The target was a DUF1883 domain-containing protein from Enterobacter bugandensis.

Target sequence: MDNVVAEKLFLKENDGVRVNSNDRCAIFLLNDFELNSFISALKRGMLTPVYQSTPVEVFSPSSEIWNVVICFQGAARKIRFNMERIESLD

Starting nanobody (VHH), numbered sequentially along the chain: QVQLQESGGGLVQPGGSLRLSCAASGFKSRILFMRWYRQAPGEEREFVAFISSDIRRINYADSVKGRFTISRDNGKNTLYLQMNSLKPEDTAVYFCVALFSTGSMSWGQGTQVTVSS

This is the structural model for those sequences.
Amino acid sequence: MDNVVAEKLFLKENDGVRVNSNDRCAIFLLNDFELNSFISALKRGMLTPVYQSTPVEVFSPSSEIWNVVICFQGAARKIRFNMERIESLD
Amino acid sequence: QVQLQESGGGLVQPGGSLRLSCAASGFKSRILFMRWYRQAPGEEREFVAFISSDIRRINYADSVKGRFTISRDNGKNTLYLQMNSLKPEDTAVYFCVALFSTGSMSWGQGTQVTVSS
């Protein structure tokens, strides 16, 4: 998948990530078991993310290592993005 | 607005069973995965089980494998957790979580499960 990026990242409960990009995207926090199911569904066309204009933010429901999966719509000719951590007060 | 409502918690003796339910409503986006988490007093939230929306992928935390069964009723957008052979260490507030096709997540309010003699 040319417009999907994945990175492992530890996030504390209620911390998050923010993505900025020249393309619309959706961010998913997935454990290893979910990741396999998710990628398979994307490749088969059985799953279509709902893309949003950046910045897009997502927050962790628990303290664990996540696969941070960024799905881009692919409208931009060359996708540029950055990802920032968000620390929660709680 | 999205609402997740857990039910079915209670007090049970060791070795007993409970069935938790989570009803989801008010969402505009498609649900991709549903999860159960639990939180014991003084502890962080702990993953328990997940099920994909097509019911083809199911997984459990090692601590509950063979005792708990996750399932889903697609017609009612209801998630279930059948808990058998309950132990005192299963005592916790149990939360359901829905992951949507936007990537957003919603939590339920939680339901208390207490396993004690």

All structures and changes in binding described here were computed, not measured.

## Design 1: R35N, R57S and F100W

With R35N, R57S and F100W, predicted affinity for the target fell sharply. In the starting binder, Arg35 of CDR1 formed a salt bridge with target Glu34, hydrogen-bonded to the Leu29 backbone and lay against Trp66. Binder Arg57 in CDR2 met target Ser37, while Phe100 in CDR3 only grazed target Phe28. The variant could not be placed reliably. Asparagine, short and neutral, probably could not replace Arg35, although any of the edits might have contributed. The starting binder remained the parent sequence.

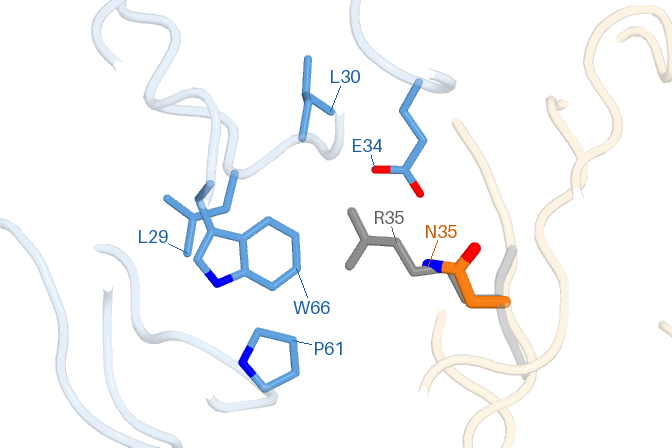
R35N overlaid on the parent pose, with the old side chain gray, the new one orange, and target Leu29, Glu34, Trp66 and their neighbours blue. Dashes in these pictures mark polar contacts in a single prediction; the text follows the consensus of the predictions, so the two can differ.

## Design 2: L32I and S101D

The pair L32I and S101D improved predicted affinity over the parent sequence. In CDR1, Ile32 kept the leucine's contacts with target Phe28 and Leu47 and also reached Phe38. In CDR3, Asp101 preserved the main-chain hydrogen bond to target Val50, which needs no particular side chain. The differently branched isoleucine may have fitted the hydrophobic patch better, but neither edit was tested alone. Both were carried forward.

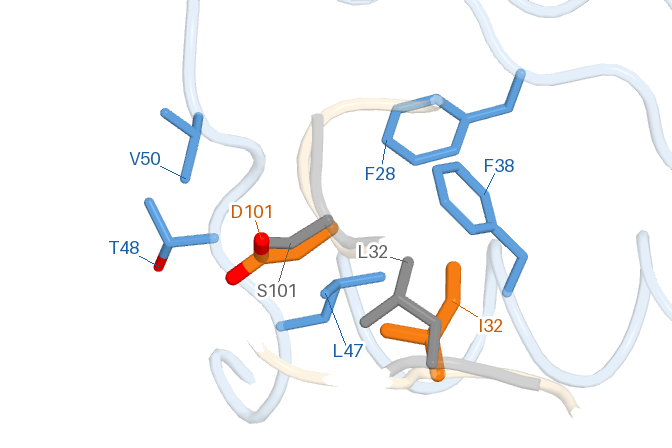
L32I and S101D with target Phe28, Phe38, Leu47, Thr48 and Val50.

## Design 3: R35Q

The single edit R35Q was predicted to be strongly destabilizing for binding. No dependable model of the complex emerged. Glutamine can donate hydrogen bonds, but it is shorter than arginine and has no charge to pair with target Glu34. Because this edit stood alone, it pointed to binder Arg35 as an anchor, probably through that salt bridge and the bond to the target Leu29 backbone. Arginine was kept.

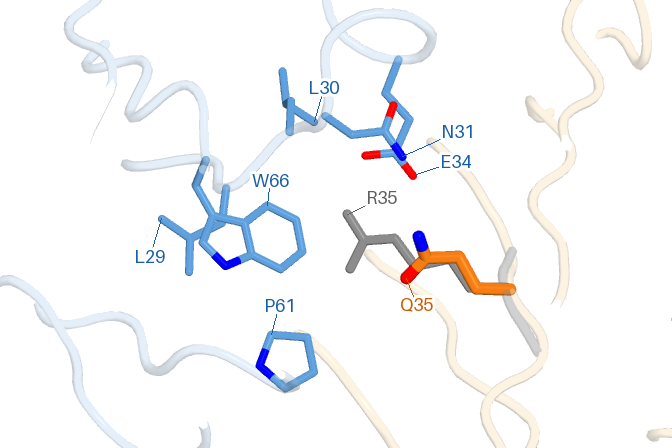
R35Q superimposed on the parent pose, near target Leu29, Asn31, Glu34 and Trp66.

## Design 4: S104Q

When S104Q was introduced, the result was tighter predicted binding. Ser104 in CDR3 had made no lasting contact with the target, whereas Gln104 hydrogen-bonded to the backbone of Glu57, in a target strand. The longer side chain presumably carried its amide across a gap that serine could not span. The edit joined the parent sequence.

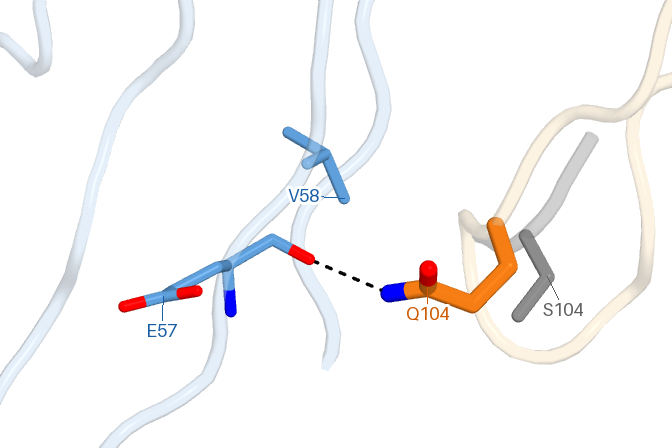
S104Q beside target Glu57 and Val58.

## Design 5: S29D and M34L

The variant carrying S29D and M34L showed essentially unchanged binding in the prediction. Neither CDR1 position engaged the target consistently, before or after editing. That probably explained why an added negative charge and an exchange of hydrophobic side chains mattered so little. The parent sequence stayed as it was.

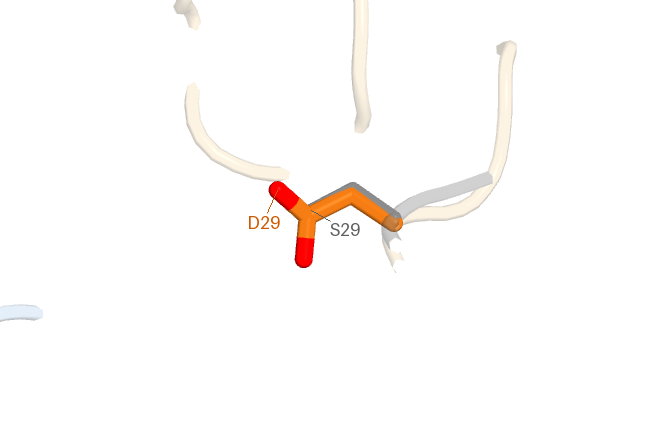
S29D, with no target residue near enough to be drawn.

## Design 6: D101M and G103M

Predicted affinity dropped steeply with the CDR3 edits D101M and G103M. Binder Asp101 had rested against target Val50 and shared a backbone hydrogen bond with it, while Gly103 had skimmed target Ile27, Phe28 and Val58. The variant's position on the target was uncertain. Glycine takes little room and permits unusual backbone angles, so methionine may have crowded or reshaped the loop, though D101M could also have been responsible. Neither edit was kept.

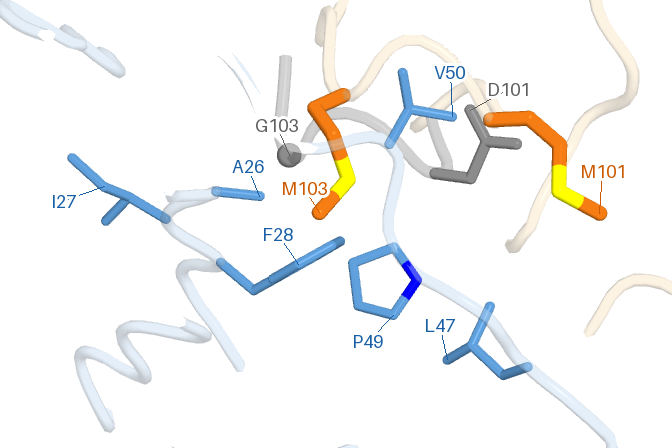
D101M and G103M laid onto the parent pose, with target residues including Ile27, Phe28, Leu47 and Val50.

## Design 7: F100V and T102L

F100V with T102L left predicted affinity far below that of the parent sequence. In CDR3, Phe100 had only brushed target Phe28, and Thr102 had sat against target Val50. These modest contacts did not readily explain so large a loss, and the variant gave no trustworthy bound structure to inspect. Both edits were dropped.

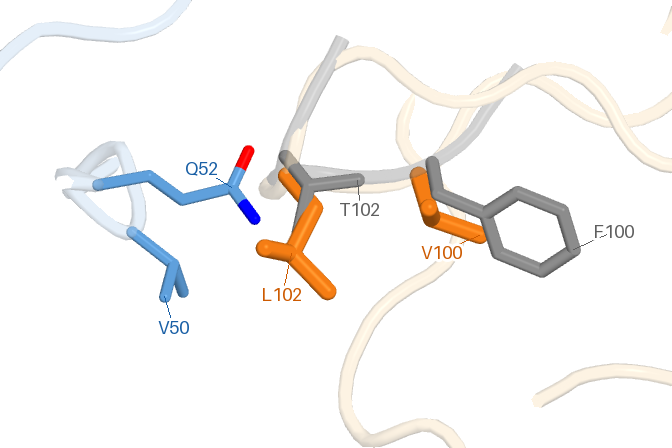
F100V and T102L with target Val50 and Gln52.

## Design 8: R35K and T102V

For R35K with T102V, the computed verdict was a severe destabilization of binding. The new contacts could not be assigned with confidence. Lysine kept the positive charge that suited target Glu34, but lacked the flat guanidinium group of arginine, which may have helped it engage target Leu29 and Trp66 at the same time. Valine kept the shape of binder Thr102, beside target Val50, but removed its hydroxyl. Charge alone may therefore have been insufficient at position 35, although T102V clouded that inference. The parent sequence was retained.

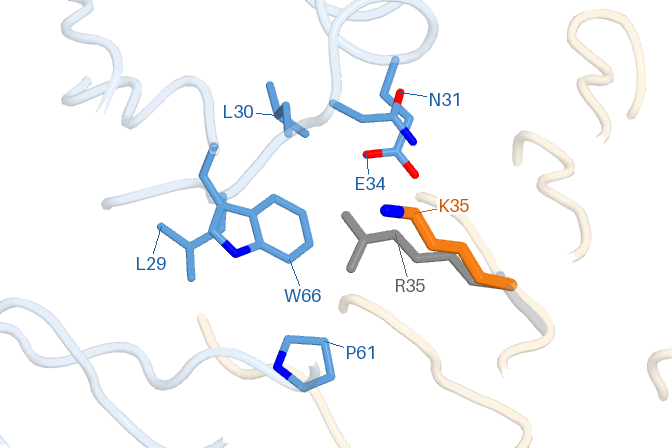
R35K overlaid on the parent pose, among target Leu29, Glu34, Pro61 and Trp66.

## Design 9: M34L

Introducing M34L by itself held predicted binding steady. Neither methionine nor leucine at this CDR1 position made a persistent target contact. Nearby, binder Phe33 lost its contact with target Ser37, and binder Arg35 its contact with target Trp66, suggesting that those particular interactions contributed little. The edit was not adopted.

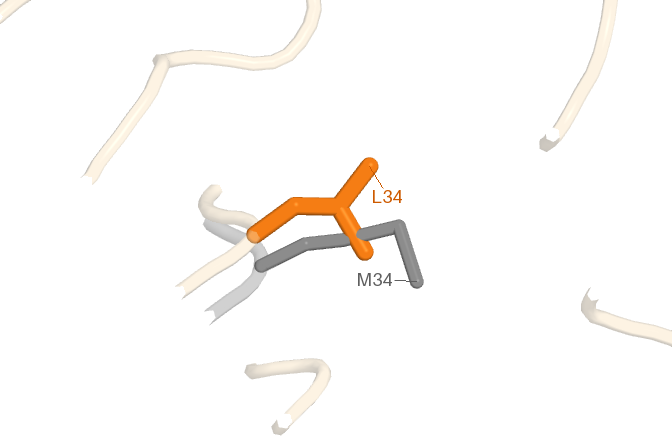
M34L, with no target residue within drawing distance.

## Design 10: F50L, G103N and Q104L

The variant combining F50L, G103N and Q104L showed much poorer predicted binding. Binder Phe50 in CDR2 had leaned on Phe33 and Glu34 of the target helix, and leucine offered a smaller, nonaromatic surface. In CDR3, asparagine added bulk at Gly103, while leucine at 104 lacked the amide that had suited the target Glu57 backbone. Each was a plausible cost, but no reliable complex was obtained and their effects could not be separated. None was carried forward.

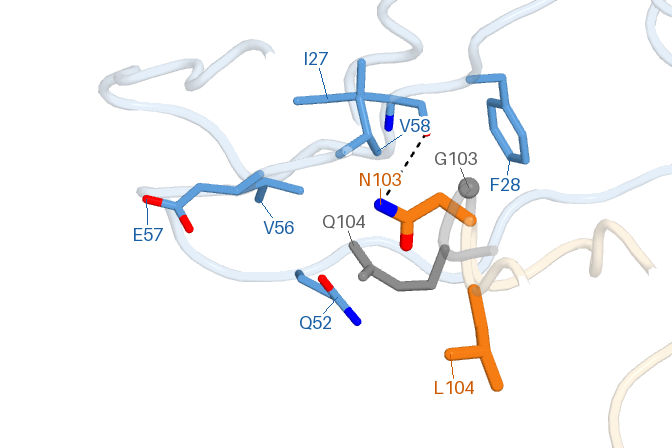
G103N and Q104L near target Ile27, Phe28, Glu57 and Val58.

## Design 11: S29D, S53I and R57D

With S29D, S53I and R57D, predicted affinity for the target increased. In CDR2, Arg57 had simply touched target Ser37. Asp57 kept that contact, added a hydrogen bond to the serine and lay against target Phe33. Binder Thr102 also gained a contact with target Gln52, while positions 29 in CDR1 and 53 in CDR2 still had no regular partner.

A short carboxylate is a good acceptor for a serine hydroxyl, so R57D offered a plausible explanation, but no design isolated it. All three edits entered the parent sequence.

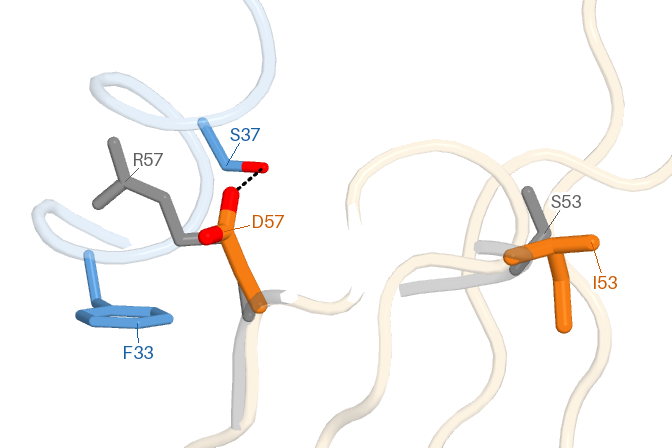
R57D and S53I with target Phe33 and Ser37.

## Design 12: K28V, R30S and M105H

After K28V, R30S and M105H, predicted affinity stayed close to that of the parent sequence. In CDR1, position 28 had no stable contact in either form, and Ser30 gave up only a glancing approach to target Met46. In CDR3, His105 kept the methionine's contact with target Pro61 but lost Leu29. Binder Thr102 also parted from target Gln52. These lost contacts appeared dispensable, but the edits brought no clear gain and were set aside.

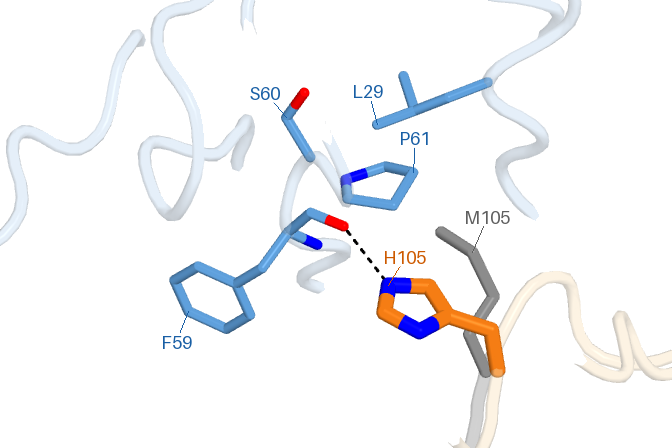
M105H beside target Leu29, Phe59, Ser60 and Pro61.

## Design 13: L99R, F100W and Q104M

The CDR3 edits L99R, F100W and Q104M were together computed to be highly destabilizing for binding. Arg99 kept the leucine's contact with target Phe28 and also reached Leu29, hydrogen-bonding to its backbone. Trp100, like the phenylalanine, hardly met target Phe28, and Met104 lost the bond to target Glu57. That loss, or the cost of placing a charge against hydrophobic residues, may have outweighed the new hydrogen bond. The parent sequence was unchanged.

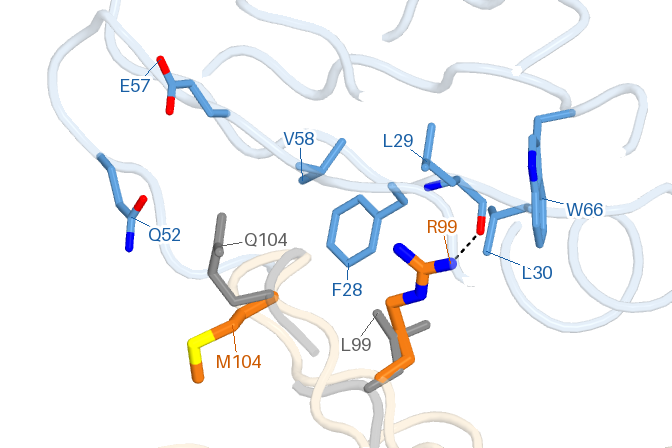
L99R and Q104M with target residues including Phe28, Leu29 and Glu57.

## Design 14: F50K, L99A and G103W

Introducing F50K, L99A and G103W gave far looser predicted binding. The variant had no convincing placement on the target. Lysine put a charge where binder Phe50 had covered target Phe33 and Glu34, alanine removed most of the side chain that had met target Phe28, and tryptophan replaced the smallest residue with the largest. Lost packing and crowding were both reasonable suspects. The edits were discarded.

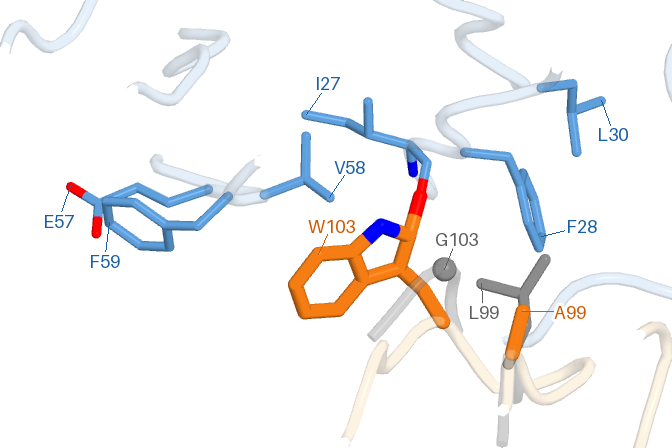
G103W and L99A near target Ile27, Phe28, Leu30 and Val58.

## Design 15: I58V

The I58V variant showed about the same predicted binding as the parent sequence. At this CDR2 position, isoleucine and valine alike made only marginal contact with target Phe33, so removing a methyl group probably changed little at the interface. Isoleucine was retained.

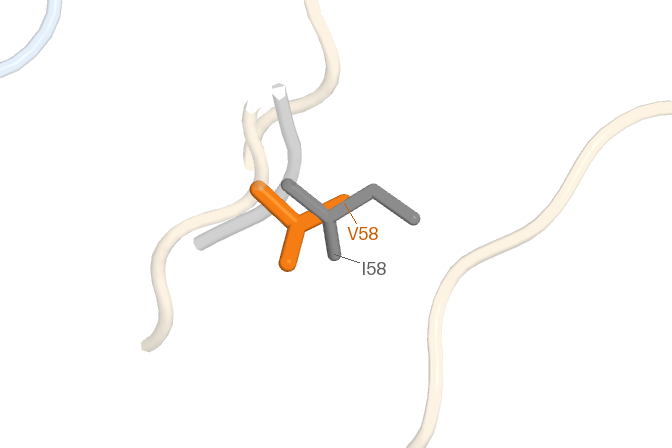
I58V, with no target residue close enough to appear.

## Design 16: R35Y and G103L

Predicted affinity decreased greatly with R35Y and G103L. Binder Tyr35 still touched target Glu34, but the salt bridge, the bond to Leu29 and the contact with Trp66 were gone. Where glycine had made only light contact, Leu103 nestled against target Ala26, Phe28, Leu47, Pro49 and Cys71.

The binder also seemed to shift. Its Asp54 and Ile55 reached target Met46 and Ser40, respectively, while its Ile32, Asp101 and Thr102 lost their packing against target Phe38, Val50 and Gln52. The new hydrophobic contacts apparently could not repay the loss of arginine and the rearrangement. Neither edit was kept.

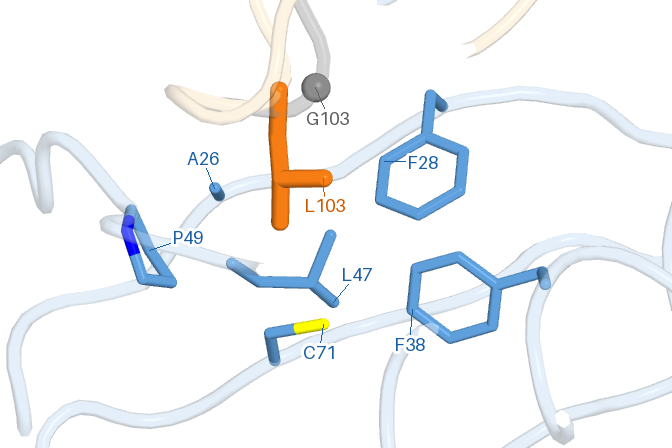
G103L with the old binder laid onto the new pose, among target Ala26, Phe28, Phe38, Leu47, Pro49 and Cys71.

## The resulting binder

Design 11 was the best overall, with far better predicted binding than the starting nanobody. It carried S29D, L32I, S53I, R57D, S101D and S104Q.

Final sequence: QVQLQESGGGLVQPGGSLRLSCAASGFKDRIIFMRWYRQAPGEEREFVAFISIDIRDINYADSVKGRFTISRDNGKNTLYLQMNSLKPEDTAVYFCVALFDTGQMSWGQGTQVTVSS

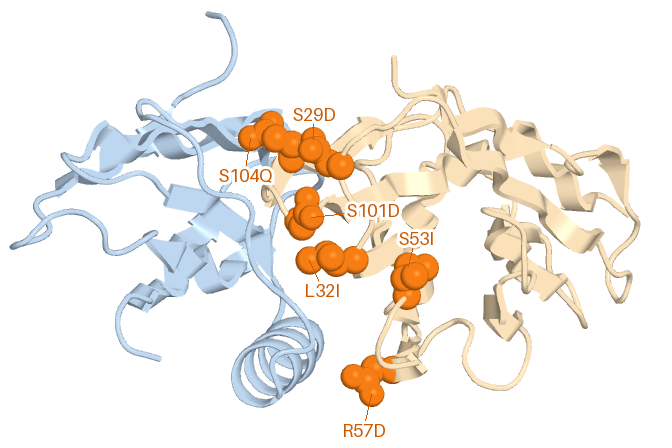
The whole final complex, with the target pale blue, the binder pale orange and the side chains that differ from the start as orange spheres.

## What the predictions favoured

The predictions most clearly favoured arginine at binder position 35, paired with target Glu34 and the Leu29 backbone, and glutamine at 104, reaching the target Glu57 backbone. Each preference was supported by an edit made alone. Isoleucine at 32, in the target's Phe28, Phe38 and Leu47 patch, and aspartate at 57, bonded to target Ser37, were favoured only as parts of combinations.

The rest of the modelled interface suggested keeping aromatic or aliphatic side chains at binder Phe33, Phe50 and Ile55 against the target helix, and at Leu99 against target Phe28. Binder Asp101 and Thr102 held the target loop around Val50. The framework took part too, although it was never edited: Tyr37 and Trp107 covered target Pro61, Arg45 formed a salt bridge with target Glu13, and Glu44 hydrogen-bonded to target Ser63.

The predictions argued against replacing binder Arg35. Every design that enlarged Gly103 or replaced Phe50, Leu99, Phe100 or Thr102 also fared far worse, though always alongside other edits. Binder positions 28, 29, 30, 34, 58 and 105 tolerated the substitutions tried. Overall, the predictions favoured well-placed polar groups around preserved hydrophobic packing, and disfavoured designs that gained new contacts while giving up the bonds made by Arg35 or Gln104.